# Mutating a minibinder against MinC

A tyrosine near the C-terminus of the target lies against the binder's third helix, marking a largely hydrophobic patch. The target is the probable septum site-determining protein MinC of Clostridioides difficile, and the binder has 75 residues. All structures here are computed, so every effect on binding is a prediction rather than a measurement.

Target sequence: MSLREICSQELVEFKGNKRGIIVNIKREAPFEEIQEKIINKLEAYVGFFNGAKISKINSDCLTDMEILELKEGITSRFDVEFVEDQKIEENSNFPTKYVNTLRSGENIEFEGDVVILNDMKPGSKVLSKSNTVVMGDINAGAKVVAGGNVFVMGKIEGFVHAGAEGNEFAYVVAGNLNPKILQIADNIAEAPDDEENYESESEISPEIAFVSNGRIVIESYLSKLDK

Starting binder: SLKNKNYSKKDIQIIRDLMEVISRIIDKAKNLEEGERELEKLKDYVERKHKGTIVYETLMKSLMFGFIIVAFEKR

Predicted complex (target, then binder):
Amino acid sequence: MSLREICSQELVEFKGNKRGIIVNIKREAPFEEIQEKIINKLEAYVGFFNGAKISKINSDCLTDMEILELKEGITSRFDVEFVEDQKIEENSNFPTKYVNTLRSGENIEFEGDVVILNDMKPGSKVLSKSNTVVMGDINAGAKVVAGGNVFVMGKIEGFVHAGAEGNEFAYVVAGNLNPKILQIADNIAEAPDDEENYESESEISPEIAFVSNGRIVIESYLSKLDK
Amino acid sequence: SLKNKNYSKKDIQIIRDLMEVISRIIDKAKNLEEGERELEKLKDYVERKHKGTIVYETLMKSLMFGFIIVAFEKR
């Protein structure tokens, strides 16, 4: 093996296009060496890259966590933005739609996954053909219809329909599962009429709802998860 | 309930990137033990890098749901 063959390939390559910068990791190397090379290239041209978009990092050797660490190391040091890896052409892959706040009366319809970063206020609606994540509460009078699964970090007090296109394997996870109506595919569960407004805990007590033998089953996850 | 958070573009990007990693861990895991091990590594990363920031609570809740999902799907 010649010395030229050993040293011939640049470790990190930046390519530009209309969508942004593509970072290519051209050979195997330790994570720290890759990170240092990327940071050095960005520092060398910091004025040029200020406000730039990076569309992706391509690597055959880095783990998902290492790529995450690279992205965060870059954005903490430089004024750059990672755009979500998406195809402009119409196909079955849609990037996830992130919504900061969904106010009363606002509706979202989207073919891919939807993430609501705060509460869903009364009168708001989400219709997704895929999964829906709500980081806050689904308040009474709010509605989620998802073709896939529904994940709610807080309380579900509104209407939730998972597996809306007939997927019996869809499920709902919530910090507090107290919906007026819960539907999975064609299976419906409705809250009992005798409801005191209990604030049981300040901490989330996760529950999962899924279909078993044509019925919606709700399981508490506390027995399996160490807090 | 979740307190109203005024997330910046950078905050949203951090949340998005972590949720994508959680999703990939769940999809790639061959069994419950592998999924839990990878999520625990990610949890340690979040605690080291994001503790005390505006996104920390949301990231930790996302991880908690990741552990729940992997336990349900890989049971």

Each step mutates the reference, meaning the best binder so far, and is compared with it.

## Step 1: leucine in place of Lys5, lysine in place of Arg16, asparagine in place of Lys28, methionine in place of Leu42

Predicted binding holds steady, so the reference stays. In helix 1, Lys16 trades a hydrogen bond to the backbone of target Phe82 for a salt bridge with target Glu84, while Asn28 loses the bridge to target Asp64. Gains and losses may cancel.

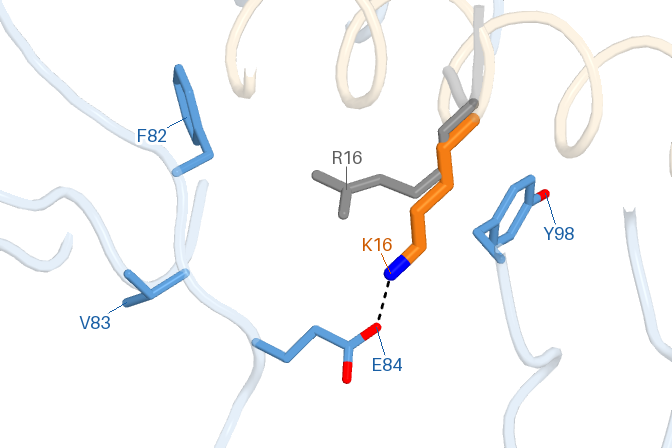
Lysine (orange) in place of Arg16 (gray), with target Phe82, Glu84 and Tyr98 (blue). Only one of the repeated predictions is pictured each time, with dashes for its possible hydrogen bonds; the discussion ignores those that don't recur across predictions.

## Step 2: glutamate in place of Asn4

This mutation is computed to be neutral and is not kept. Glu4, in the N-terminal loop, gains a salt bridge with target Lys121 and a hydrogen bond to target Thr101, which may only repay the cost of shedding water.

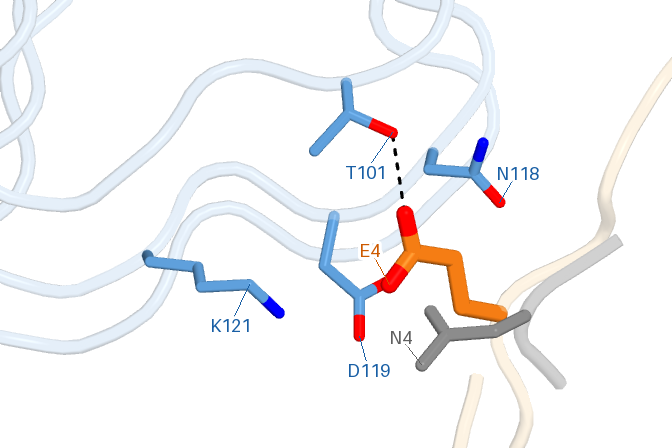
Glutamate in place of Asn4, with target Thr101, Asn118 and Lys121.

## Step 3: leucine in place of Ile12 and Val21, asparagine in place of His50, methionine in place of Glu73

The modelled interface deteriorates, and the set is dropped. Leu21 reaches more of the target, but Asn50 in helix 2 and Met73 in helix 3 lose hydrogen bonds to target Glu72 and Tyr171, respectively. Those losses are plausible causes, though neither is isolated.

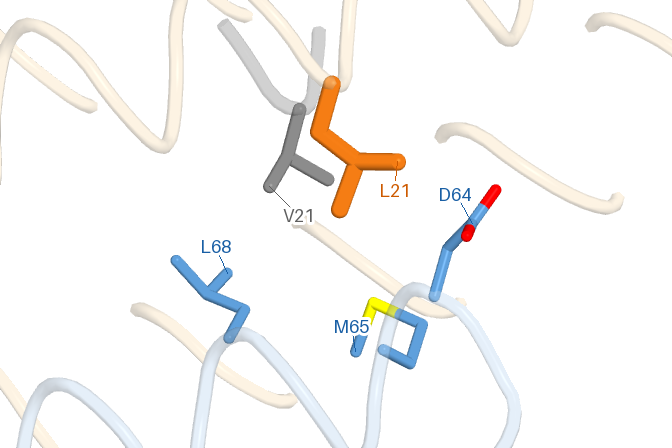
Leucine in place of Val21, with target Asp64, Met65 and Leu68.

## Step 4: phenylalanine in place of Lys5, arginine in place of Lys10, proline in place of Ile68 and Glu73

The combination is predicted to diminish binding sharply and is discarded. Arg10 adds hydrogen bonds, but Pro68 gives up isoleucine's packing against target Val173, Pro206 and Tyr221, and the binder shifts. The prolines probably distort helix 3, since they cannot donate backbone hydrogen bonds.

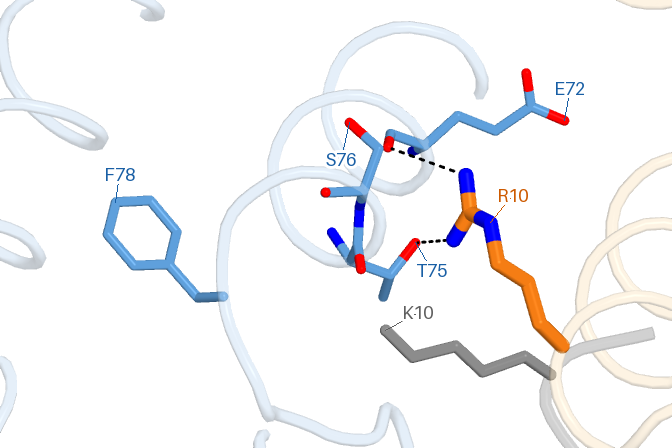
Arginine in place of Lys10, with target Glu72, Thr75 and Ser76.

## Step 5: valine in place of Phe72

Valine is computed to be unfavorable, so phenylalanine stays. From helix 3, the ring spans target Tyr171, Ile208 and Phe210, whereas valine reaches only the tyrosine. This hydrophobic patch appears to need a large side chain.

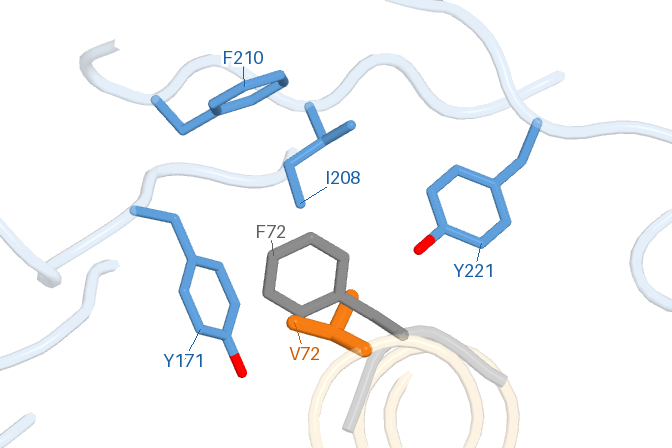
Valine in place of Phe72, with target Tyr171, Ile208 and Phe210.

## Step 6: tyrosine in place of Lys41

The modelled interface is no better or worse, and the reference stands. Either side chain at this helix 2 position only grazes target Met65.

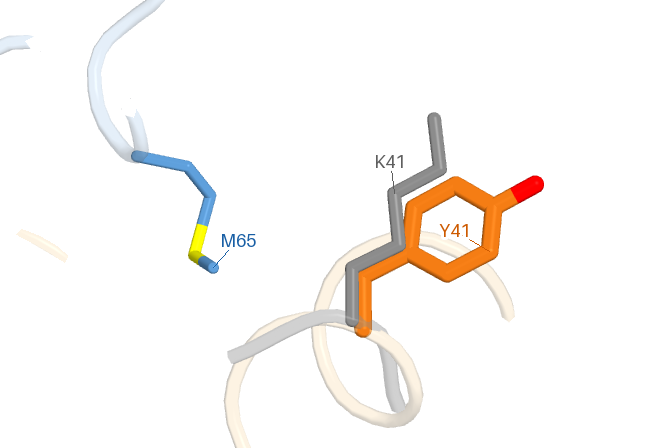
Tyrosine in place of Lys41, with target Met65.

## Step 7: tryptophan in place of Gln13, tyrosine in place of Val21, lysine in place of Ile68, leucine in place of Ala71

Together these are predicted to diminish binding, and none is kept. Both new aromatics find contacts, and Leu71 still meets target Tyr221. Lys68 hydrogen-bonds to the backbone of target Pro206 and Tyr221 but no longer rests on target Val173. Placing charge in that nonpolar patch may be costly, although the other mutations could contribute.

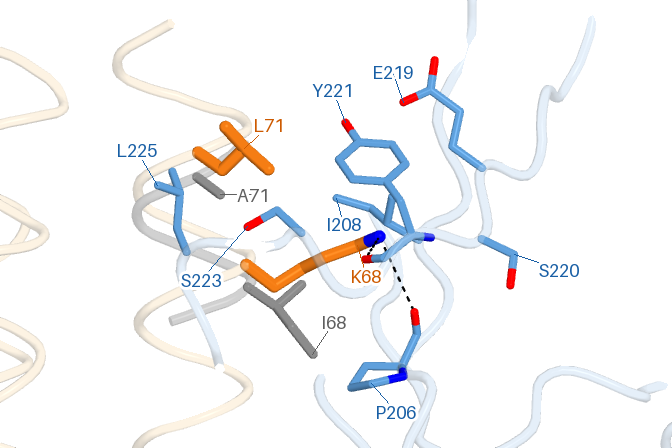
Lysine in place of Ile68 and leucine in place of Ala71, with target Pro206, Ile208 and Tyr221.

## Step 8: phenylalanine in place of Asp17

The modelled interface improves, and this design becomes the reference. Asp17, in helix 1, forms a salt bridge with target Lys71; the ring instead lies against target Leu68, Lys71, Glu72 and Phe82. Nearby, binder Gln13 gains hydrogen bonds. Covering nonpolar surface, including the stems of charged side chains, seems worth more here than pairing charges.

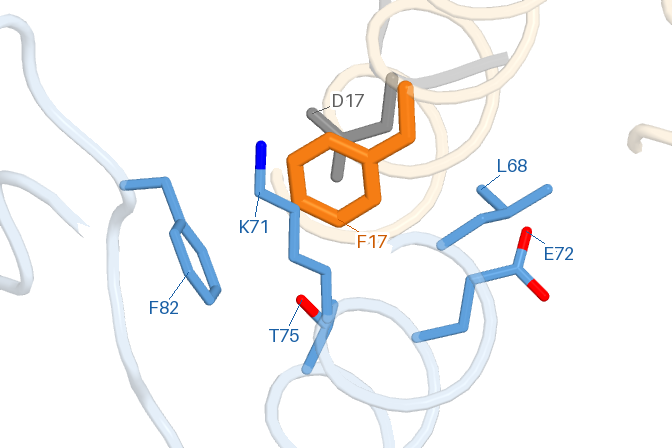
Phenylalanine in place of Asp17, with target Leu68, Lys71, Glu72 and Phe82.

## Step 9: serine in place of Leu2, leucine in place of Phe17 and Val21, proline in place of Met64

This set is computed to be strongly unfavorable and is dropped. Leu17 touches only target Lys71, and Pro64 loses methionine's contacts with target Pro206, Ser223 and Leu225. A proline within helix 3 is the likeliest cause, though it is not tested alone.

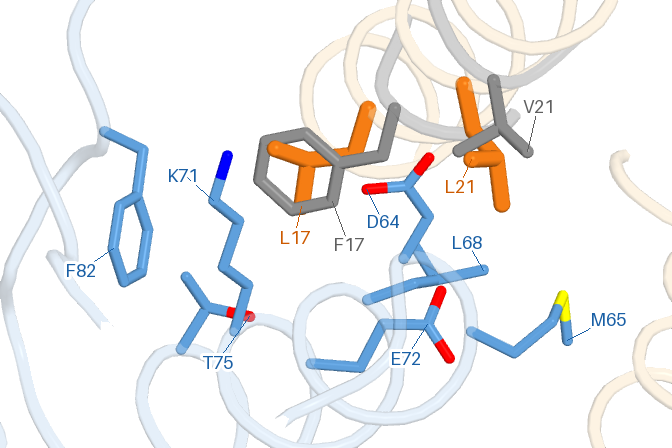
Leucine in place of Phe17 and Val21, with target Asp64, Leu68, Lys71 and Phe82.

## Step 10: tyrosine in place of Met64

Predicted binding hardly moves, and methionine stays. Tyrosine retains the old partners and adds target Met153 and Ile204, but neighboring binder Phe65 and Ile68 each lose some packing, perhaps offsetting the gain.

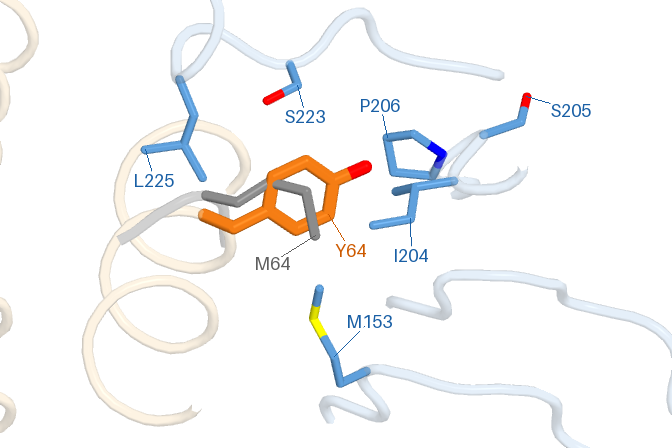
Tyrosine in place of Met64, with target Met153, Ile204, Pro206 and Leu225.

## Step 11: tryptophan in place of Val21

The computed effect is neutral, leaving the reference unchanged. This helix 1 position exchanges target Leu68 for target Asp64 and Met65, so the added bulk relocates contact without evident benefit.

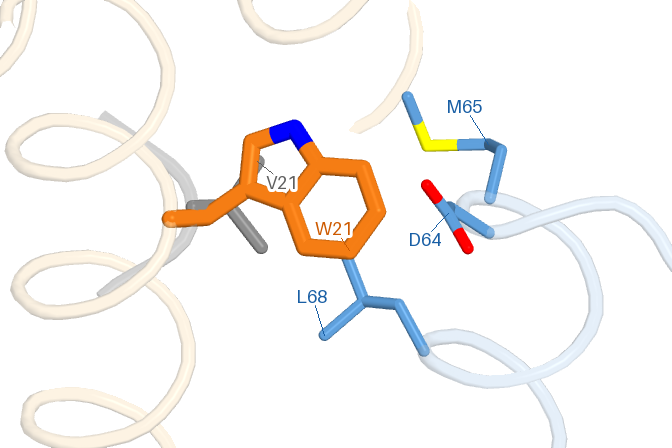
Tryptophan in place of Val21, with target Asp64, Met65 and Leu68.

## Step 12: aspartate in place of Leu2

Binding is predicted to stay about the same, and leucine remains. Leu2 merely brushes target Asp119, Met135 and Gly136, and aspartate finds no lasting partner, suggesting that the loop's tip contributes little.

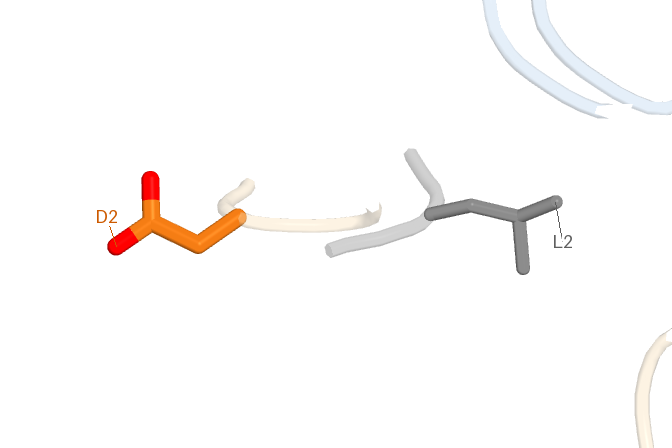
Aspartate in place of Leu2, with the old binder overlaid on the new pose and no target residue near enough to draw.

## Step 13: leucine in place of Met64

Leucine is predicted to boost binding slightly and enters the reference. It only skims target Pro206 and Tyr221, whereas methionine rests against target Pro206, Ser223 and Leu225. The contacts do not explain this small gain.

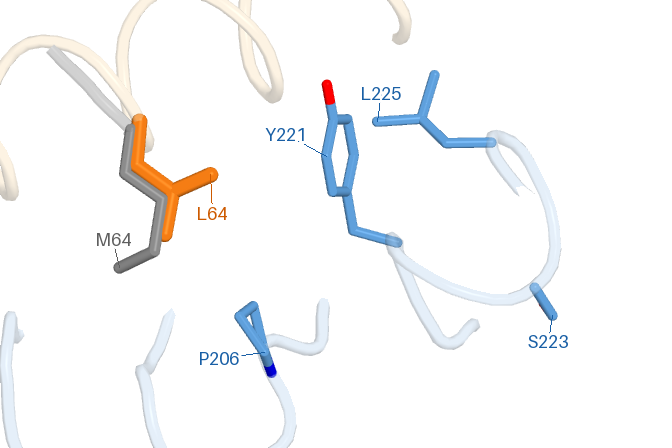
Leucine in place of Met64, with target Pro206, Tyr221, Ser223 and Leu225.

## Step 14: asparagine in place of Leu18, leucine in place of Val21, alanine in place of Ser62, tyrosine in place of Leu64

The modelled interface improves, and all four mutations carry forward. In helix 1, Asn18 settles against target Leu68 and hydrogen-bonds to target Glu72, while Leu21 extends to target Asp64 and Met65. In helix 3, Ala62 remains peripheral, but Tyr64 covers target Pro206 and Leu225 and hydrogen-bonds to target Ser223 and Asp226.

No single mutation can take the credit: Tyr64 alone is neutral in step 10, and Leu21 also appears in two unfavorable sets.

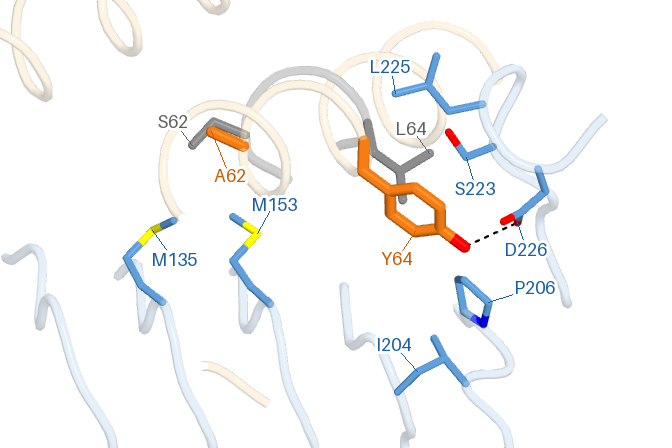
Tyrosine in place of Leu64 and alanine in place of Ser62, with target Met135, Pro206, Ser223 and Asp226.

## Step 15: leucine in place of Phe17

This swap is computed to be neutral, and phenylalanine stays. Both side chains meet target Lys71 and Phe82 in this background, suggesting that hydrophobic character matters more than the ring itself.

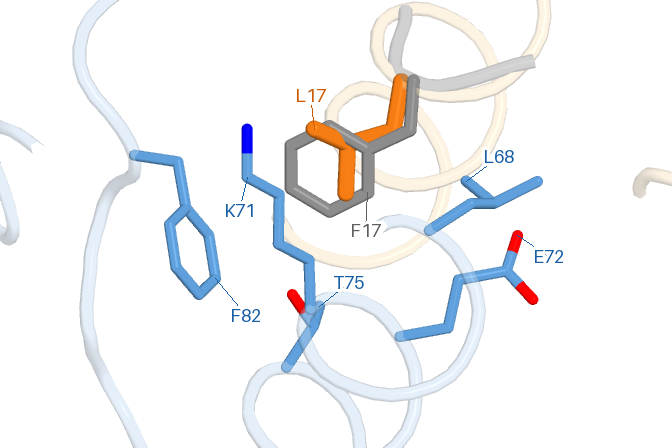
Leucine in place of Phe17, with target Lys71 and Phe82.

## Step 16: glutamate in place of Tyr64

The modelled interface holds level, so tyrosine is retained. Glutamate loses target Pro206 and Asp226 but keeps target Ser223 and Leu225, and a new salt bridge with target Lys227 may compensate.

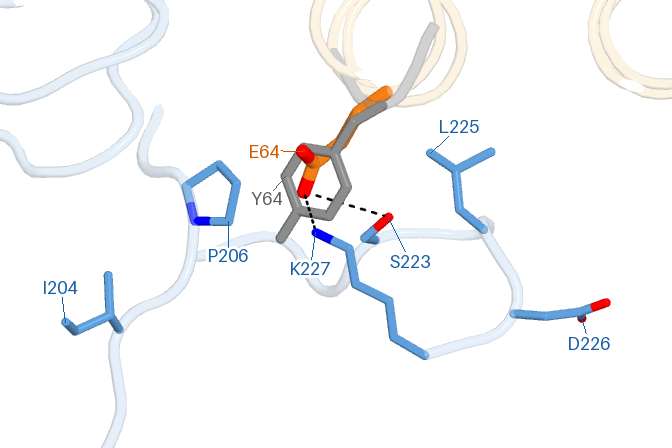
Glutamate in place of Tyr64, with target Ser223, Leu225 and Lys227.

## Step 17: aspartate in place of Asn4, leucine in place of Met19, valine in place of Leu21, glutamate in place of Tyr64

Little change in binding is predicted, and the set is not adopted. Asp4 pairs with target Lys121 but approaches the like charge of target Asp119. Leu19, Val21 and Glu64 each reach less of the target, losses that the new loop contacts may balance.

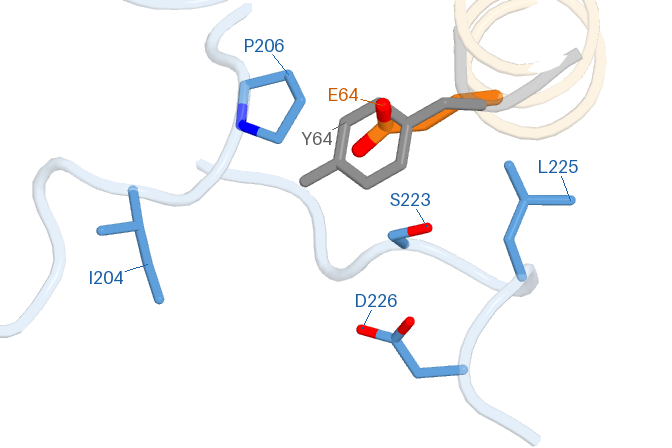
Glutamate in place of Tyr64, with target Pro206, Ser223 and Leu225.

## The resulting design

The best design comes from step 14 and is predicted to bind far better than the start. It carries Phe17, Asn18, Leu21, Ala62 and Tyr64, which supersedes the leucine of step 13.

Final binder: SLKNKNYSKKDIQIIRFNMELISRIIDKAKNLEEGERELEKLKDYVERKHKGTIVYETLMKALYFGFIIVAFEKR

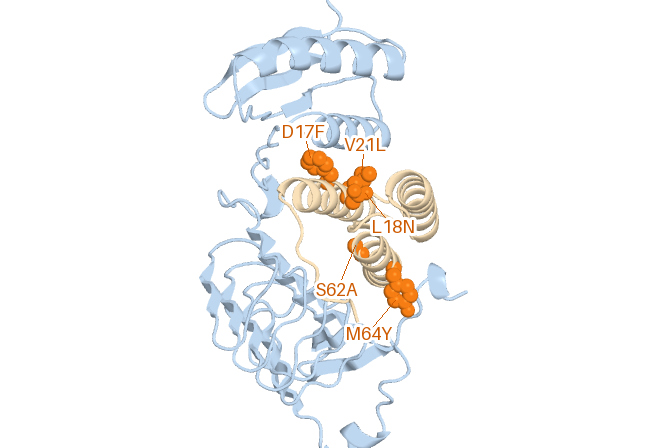
The final complex, with the target pale blue, the binder pale orange and side chains that differ from the start as orange spheres.

## What this target wants

On binder helix 1, the predictions favor phenylalanine or leucine at position 17, against target Lys71 and Phe82. Binder Asn18 and Leu21, beside target Leu68, are supported only as part of a group.

On binder helix 3, they favor a large hydrophobic residue such as Phe72 against target Tyr171, Ile208 and Phe210, and probably a nonpolar one at position 68, beside target Tyr221. Binder position 64 accepts methionine, leucine, tyrosine or glutamate. The hydrogen bonds of binder His50 and Glu73 seem worth preserving.

The predictions argue against shrinking binder Phe72 and, from combined mutations only, against proline in helix 3 or lysine at position 68. Extra salt bridges from the N-terminal loop and tryptophan at position 21 bring no computed benefit.